# Minibinder design against a Paracoccaceae rhodanese-related sulfurtransferase

Target sequence: MNMLSRRSFLALGGAAILGVGAYTGVQVSRARAETAEVMTPAEALAAAAAGEILLVDIRRPDEWKKTGLGAHAVPIDMRDNEFIARVKAARTSETQPVAVICARGVRSARMTRLLEQAQVGPIVDIPEGMLGSSAGPGWLKGGLPVVQYE

Starting binder: QLSQSELLRQELRRMAEEDMAFIRKVRALVPGMTPAQKKKALEILLKAYDDMGANPEVRAEGKKLIAEVA

Predicted starting complex, target first:
């Protein structure tokens, strides 16, 4: 309570804002502490077009409707209770790598780690996402083709 | 003995619980914020919430917090 005087209230508010801003970065760092393969959006497009990977957009349906899907992407919401079953049904083989993409690379980094722990691999992350991140401009600003989602 | 799907769902639940605990901590700090701090925190939280894991309960709680501080 000593830290909650009026001046401490203002200092505490500043620290809370820094903590809020840092949380997603910490979650991404924790997820990427393990070795994970990555691709750029352009690499993922080429590999998916060639059938070398299964490209999965793990965002919500409202996000797919807003932006469309990357060309060759299969939309499977990460919240889907049947996520792994849907991935297995979409793969061409048990060894085909699954590349995951989300909006800004936070969800996909976290999901990549969880999928590796569940032994779904090989798994590849796309840190740039659809909308861009510190890794780069992302699928959309990179000008890569999209397909409308209804 | 958990299936791959059950393990993934269990880990997604743990992730959602961590995110929810974070949101509750932010909520406890809101009374001490100035209006400018509240606006900044809301912008950051909304973006982080959309980025975090999409668990419906975490998302609903984050929106409720935003509405209560606006």
């Amino acid at each position: 309570m000593n830290m909650l005087s009026r001046r401490s209230f203002l200092a505490l508010g500043g620290a809370a804002i820094l903590g809020v801003g840092a949380y997603t970065g910490v979650q991404v760092s924790r997820a990427r502490a393990e070795t994970a393969e990555v691709m750029t959006p352009a690499e993922a497009l080429a590999a998916a077009a060639a059938g070398e990977i299964l490209l999965v957009d793990i965002r919500r349906p409202d996000e797919w409707k807003k932006t469309g899907l990357g060309a060759h992407a299969v939309p499977i919401d990460m919240r889907d209770n049947e996520f792994i079953a849907r991935v297995k049904a979409a793969r061409t083989s048990e060894t085909q790598p699954v590349a995951v993409i989300c909006a800004r690379g936070v969800r996909s980094a976290r999901m990549t780690r969880l999928l590796e722990q569940a032994q779904v691999g090989p798994i590849v992350d796309i840190p740039e996402g659809m909308l861009g991140s510190s890794a780069g401009p992302g699928w959309l600003k990179g000008g890569l083709p999209v397909v409308q989602y209804e | 003995q958990l299936s791959q799907s059950e393990l993934l769902r269990q880990e997604l639940r743990r992730m959602a619980e961590e995110d929810m605990a974070f949101i509750r901590k932010v909520r406890a700090l809101v009374p001490g914020m100035t209006p400018a701090q509240k606006k900044k925190a809301l912008e950051i939280l909304l973006k982080a919430y959309d980025d975090m894991g999409a668990n419906p309960e975490v998302r609903a709680e984050g929106k409720k917090l935003i509405a209560e501080v606006a």

All structures and binding effects described here were computed, not observed in experiments.

## A to Y at position 48

This swap was predicted to have no real effect on binding. Like alanine, the tyrosine only grazed target T24, so the ring added little contact. The pose shifted, with binder M15 gaining target M78 and M111 while binder L8 lost I84 and M111. The starting design remained the running best.

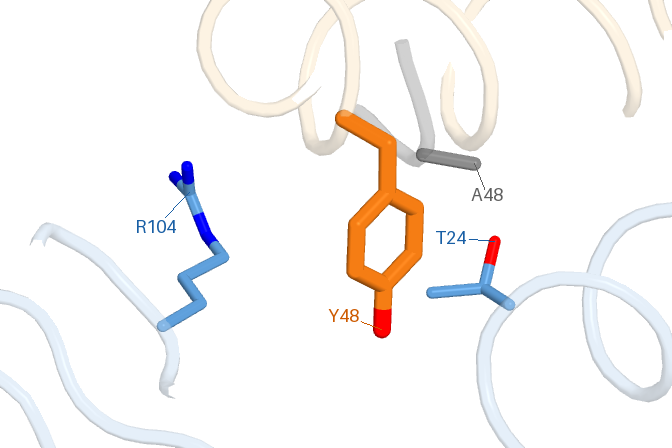
A to Y at position 48 near target T24 and R104, with the old side chain gray, the new one orange and target residues blue. The close-ups each come from a single predicted structure, whose polar contacts are dashed; the text follows the consensus of the predictions, so the two can differ.

## K to W at position 47

Introduced into the running best, this swap produced no net change in predicted binding. Lysine had hardly reached target R104, whereas tryptophan lay against it and hydrogen-bonded to it through the binder backbone. Binder D51 meanwhile traded its salt bridge with target R104 for one with R107. The swap was not kept.

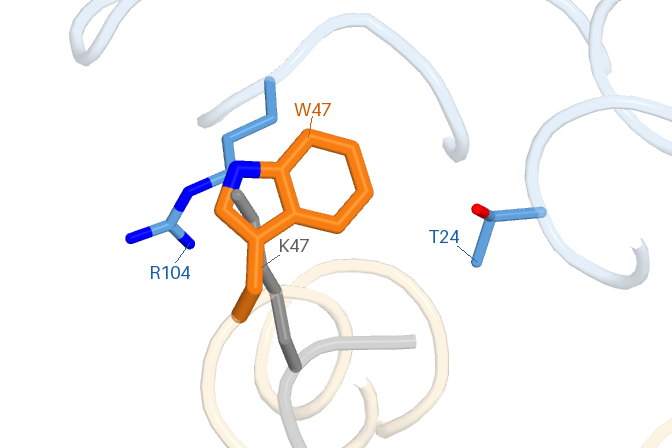
K to W at position 47, with target T24 and R104.

## Q to N at position 4

This swap was a predicted gain for binding, and the mutant became the running best. The shorter amide still rested on target I84 but gave up hydrogen bonds to K88 and the backbone of A118 and Q119. The pose shifted, bringing binder L7, L8 and M15 against target Q117, N81 and M78, respectively. The benefit may have come from this reseating of the first helix.

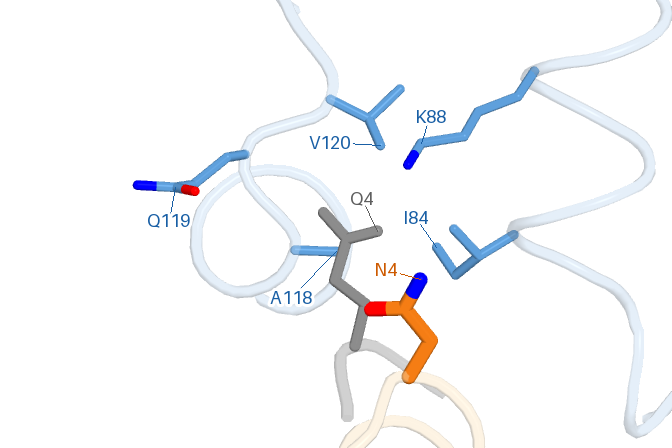
Q to N at position 4, with target I84, K88, A118 and Q119.

## R to V at position 59

This swap sharply weakened predicted binding and was dropped. Binder R59 had sat near target R60, an apparently unfavorable pairing of positive charges, while valine made no lasting contact. The pose shifted, and binder L7 left target Q117 and A118. The long arginine may have helped position the binder despite its charge.

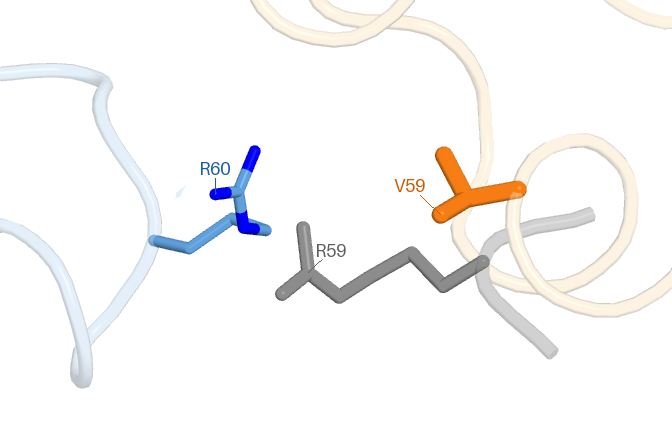
R to V at position 59, with target R60.

## S to A at position 5 and L to K at position 46

Introduced into the running best, these swaps produced a large gain in predicted binding, and both were carried forward. Binder position 5 only brushed target N81 before and after, and position 46 had no steady contact either way. Elsewhere, binder D50 settled against target R104 and L131 and moved away from the like-charged E63.

Alanine favors helices and lysine suits exposed surfaces, so the effect may have been indirect. Neither swap was tested alone.

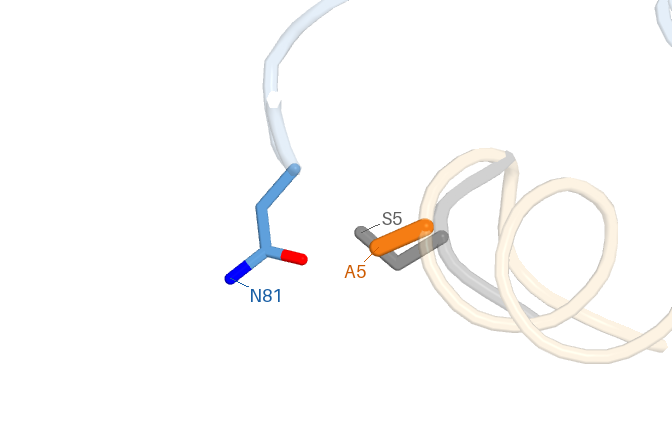
S to A at position 5, with target N81.

## L to N at position 8 and E to Q at position 17

This pair was binding-neutral in the prediction and was not kept. Binder N8 retained leucine's contact with target L114 and replaced packing on N81 with a hydrogen bond to the M78 backbone, perhaps an even trade. Binder position 17 stayed clear of the target.

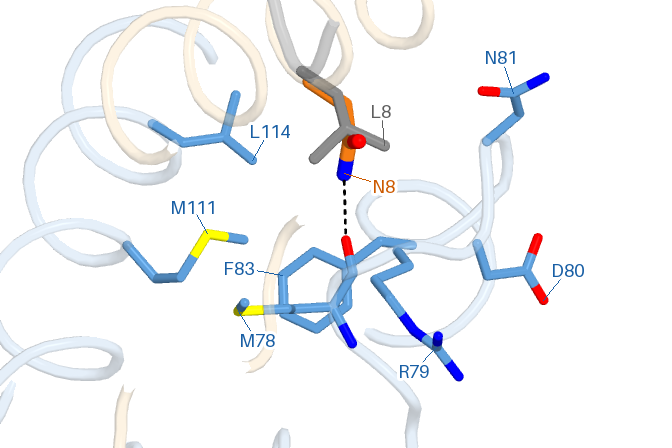
L to N at position 8, with target M78, N81 and L114.

## G to W at position 32

This swap weakened predicted binding and was discarded. Glycine had no stable contact, whereas tryptophan reached target F9 and L12. However, binder D50 came off target R104 and L131, and binder D51 lost its hydrogen bond to the A103 backbone. These losses may have outweighed the new hydrophobic contact.

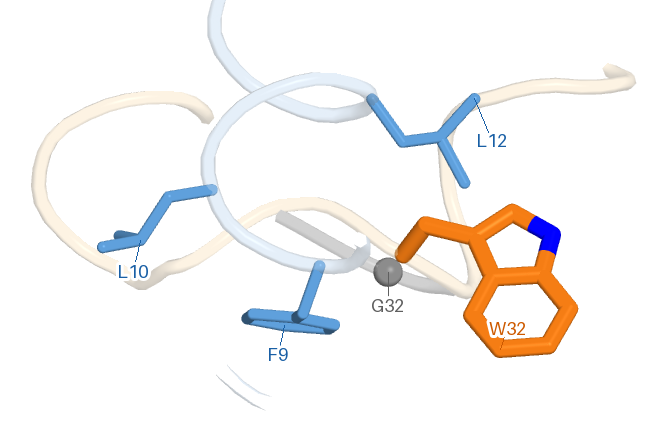
G to W at position 32, with target F9, L10 and L12.

## Q to V at position 37

Introduced into the running best, this swap produced no net change in computed binding. Glutamine had skimmed target G14 and I17. Valine sat against G14, and binder I44 picked up target G21, but these small nonpolar contacts apparently added little. Glutamine stayed.

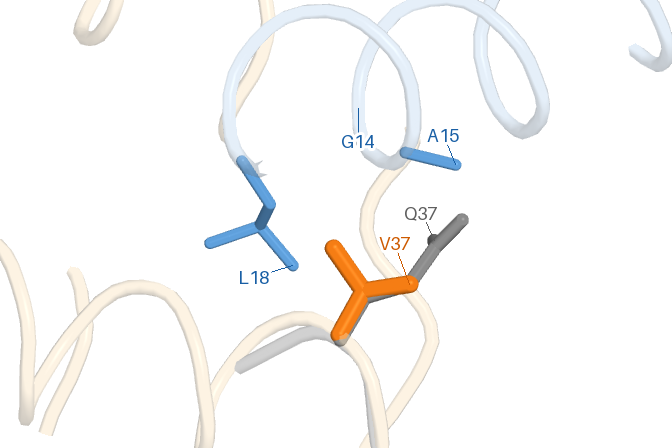
Q to V at position 37, with target G14, A15 and L18.

## L to F at position 7

This swap was a predicted loss for binding, so leucine stayed. Leucine had lain against target Q117 and A118. Phenylalanine kept Q117 but moved from A118 to L114, which binder E11 no longer touched. The ring may have been too bulky to share that surface.

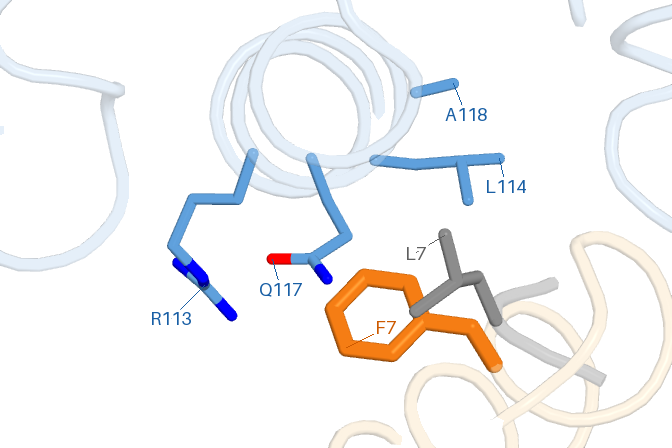
L to F at position 7, with target L114, Q117 and A118.

## A to D at position 5

This swap had no appreciable effect on predicted binding and was not adopted. Alanine had made only glancing contact with target N81, while aspartate put a negative charge near target E82. The tolerance suggested that this edge position did not specifically need alanine.

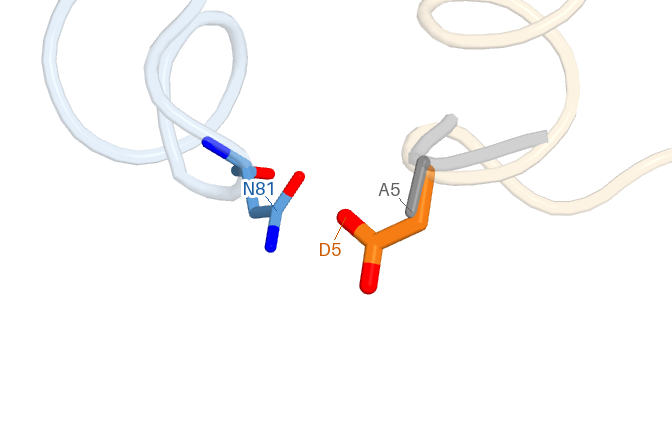
A to D at position 5, with target N81.

## M to K at position 15 and D to P at position 51

Introduced into the running best, these swaps produced a large loss in predicted binding and were rejected. The mutant could not be placed reliably on the target, so its contacts were unknown. Binder M15 had nestled against target M78, R110 and M111. Binder D51 had hydrogen-bonded to the target backbone from A103 to V106 and formed a salt bridge with R107.

Lysine would bring charge to a largely hydrophobic patch, while proline would remove the carboxylate and could distort the helix. Either might have been responsible.

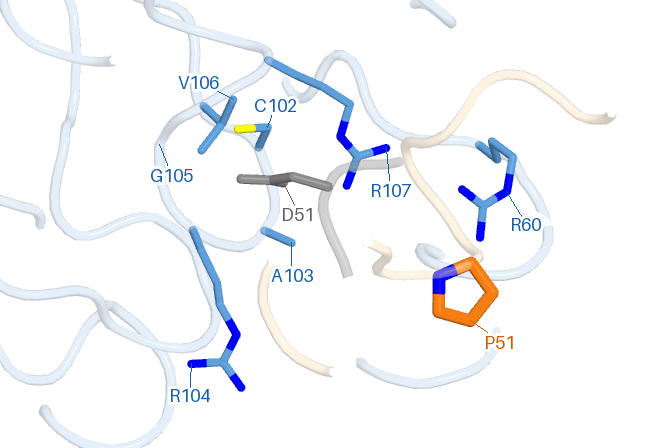
D to P at position 51, laid onto the earlier design's pose, with target R60 and C102 through R107.

## D to Y at position 19 and D to E at position 51

This pair was computed to be binding-neutral and was not kept. Binder E51 still hydrogen-bonded to the target backbone at A103 through G105 and paired with R107, suggesting that either acid suited this loop. Binder Y19 exchanged aspartate's salt bridge with target R110 for contact with V28. In the shifted pose, binder E11 paired with R110 instead, possibly compensating.

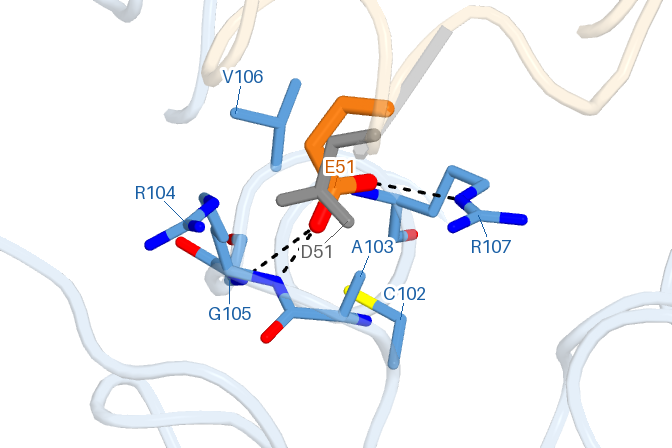
D to E at position 51, with target C102 through R107.

## L to A at position 29

This swap left predicted binding essentially unchanged. In the running best, binder L29 had no persistent target contact, and alanine only grazed target A16, so there was apparently little to lose. Leucine was retained.

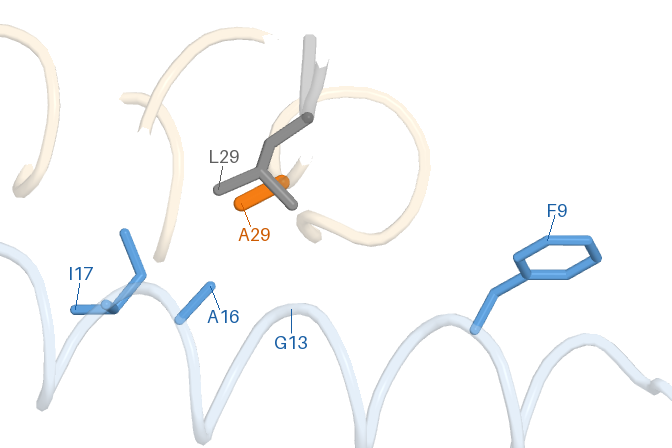
L to A at position 29, with target G13, A16 and I17.

## L to V at position 29

Introduced into the running best, this swap produced no net change in modelled binding. Unlike leucine, valine packed against target A16, but side-chain size seemed to matter little among the aliphatic residues tried here. Leucine again stayed.

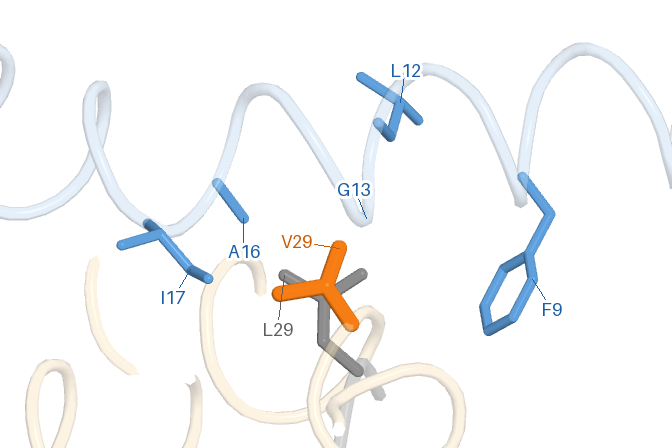
L to V at position 29, with target G13, A16 and I17.

## G to Q at position 32 and K to Q at position 47

This pair was a predicted loss for binding and was dropped. Binder Q32, like glycine, made no steady contact. Binder Q47 kept lysine's packing on target R104 while removing a like-charge pairing, which might have been expected to help. The contacts did not explain the loss.

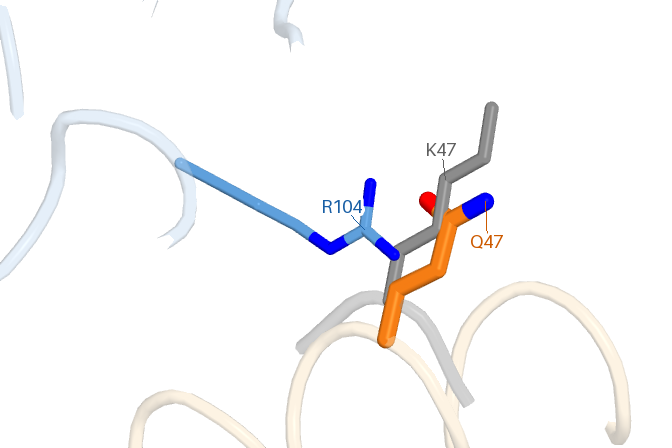
K to Q at position 47, with target R104.

## R to K at position 14 and G to F at position 32

These swaps had no clear effect on predicted binding and were not adopted. Binder K14 kept a positive charge near target R113, as arginine had. Binder F32 added contact with target F9 without the losses around binder D50 seen with tryptophan, so glycine did not appear essential.

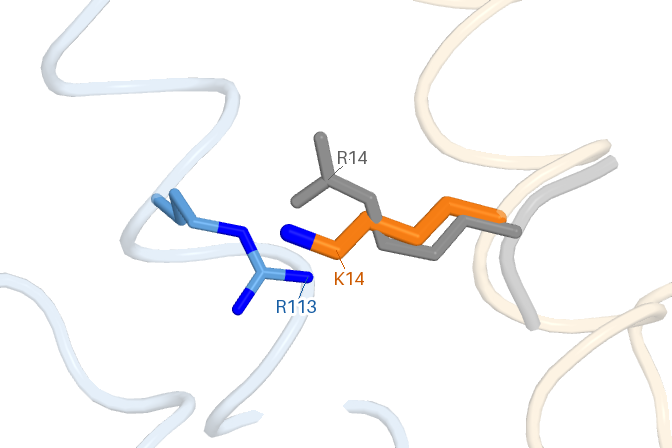
R to K at position 14, with target R113.

## N to D at position 4 and R to D at position 59

Introduced into the running best, these swaps produced a large loss in predicted binding and were rejected. Binder D4 stayed on target I84 and added a salt bridge with K88. Binder D59 lost arginine's packing on target R60 and formed no salt bridge with it, while binder D50 left target R104 and L131. The earlier valine mutant made position 59 the likelier cause, though this pair could not establish that.

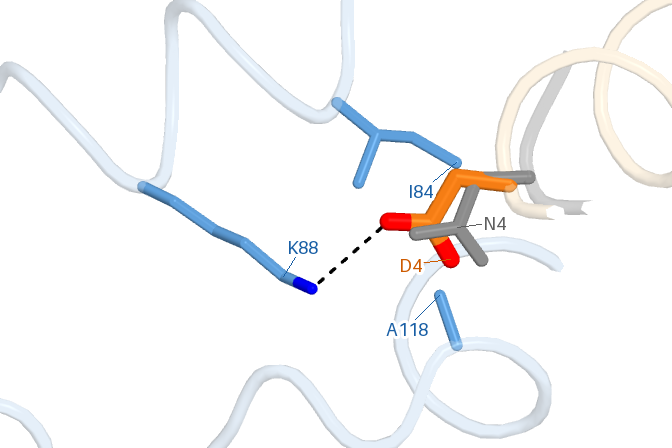
N to D at position 4, with target I84, K88 and A118.

## The final design

The best design overall carried Q to N at position 4, S to A at position 5 and L to K at position 46. It was predicted to bind far better than the start, with a confidently modelled interface.

Final binder: QLSNAELLRQELRRMAEEDMAFIRKVRALVPGMTPAQKKKALEILKKAYDDMGANPEVRAEGKKLIAEVA

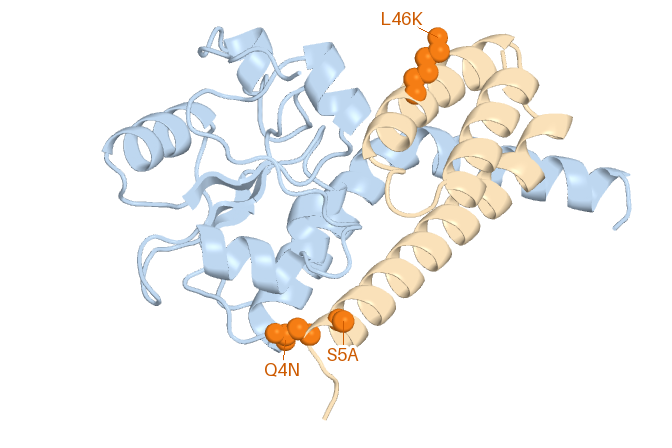
The final complex, with the target pale blue, the binder pale orange and side chains that differ from the start as orange spheres.

## What the target wants from a binder

The predictions favored an acid at binder position 51, facing the backbone of target A103 through V106 and the charge of R107, with binder D50 against target R104 and L131. They also favored arginine at binder position 59, despite the neighboring target R60.

On the first helix, the favored design placed binder N4 on target I84, leucine rather than phenylalanine at position 7 against Q117 and A118, and M15 against M78 and M111. Binder E11, E18 and D19 paired with target R113 and R110, while binder F22 and I44 covered target V20. Binder A5 and K46 were favored together, although neither made firm contact.

The predictions argued against valine at binder position 59, tryptophan at 32, and the pairs K15 with P51, Q32 with Q47, and D4 with D59. Extra contacts at binder positions 29, 32 and 37 brought no predicted gain.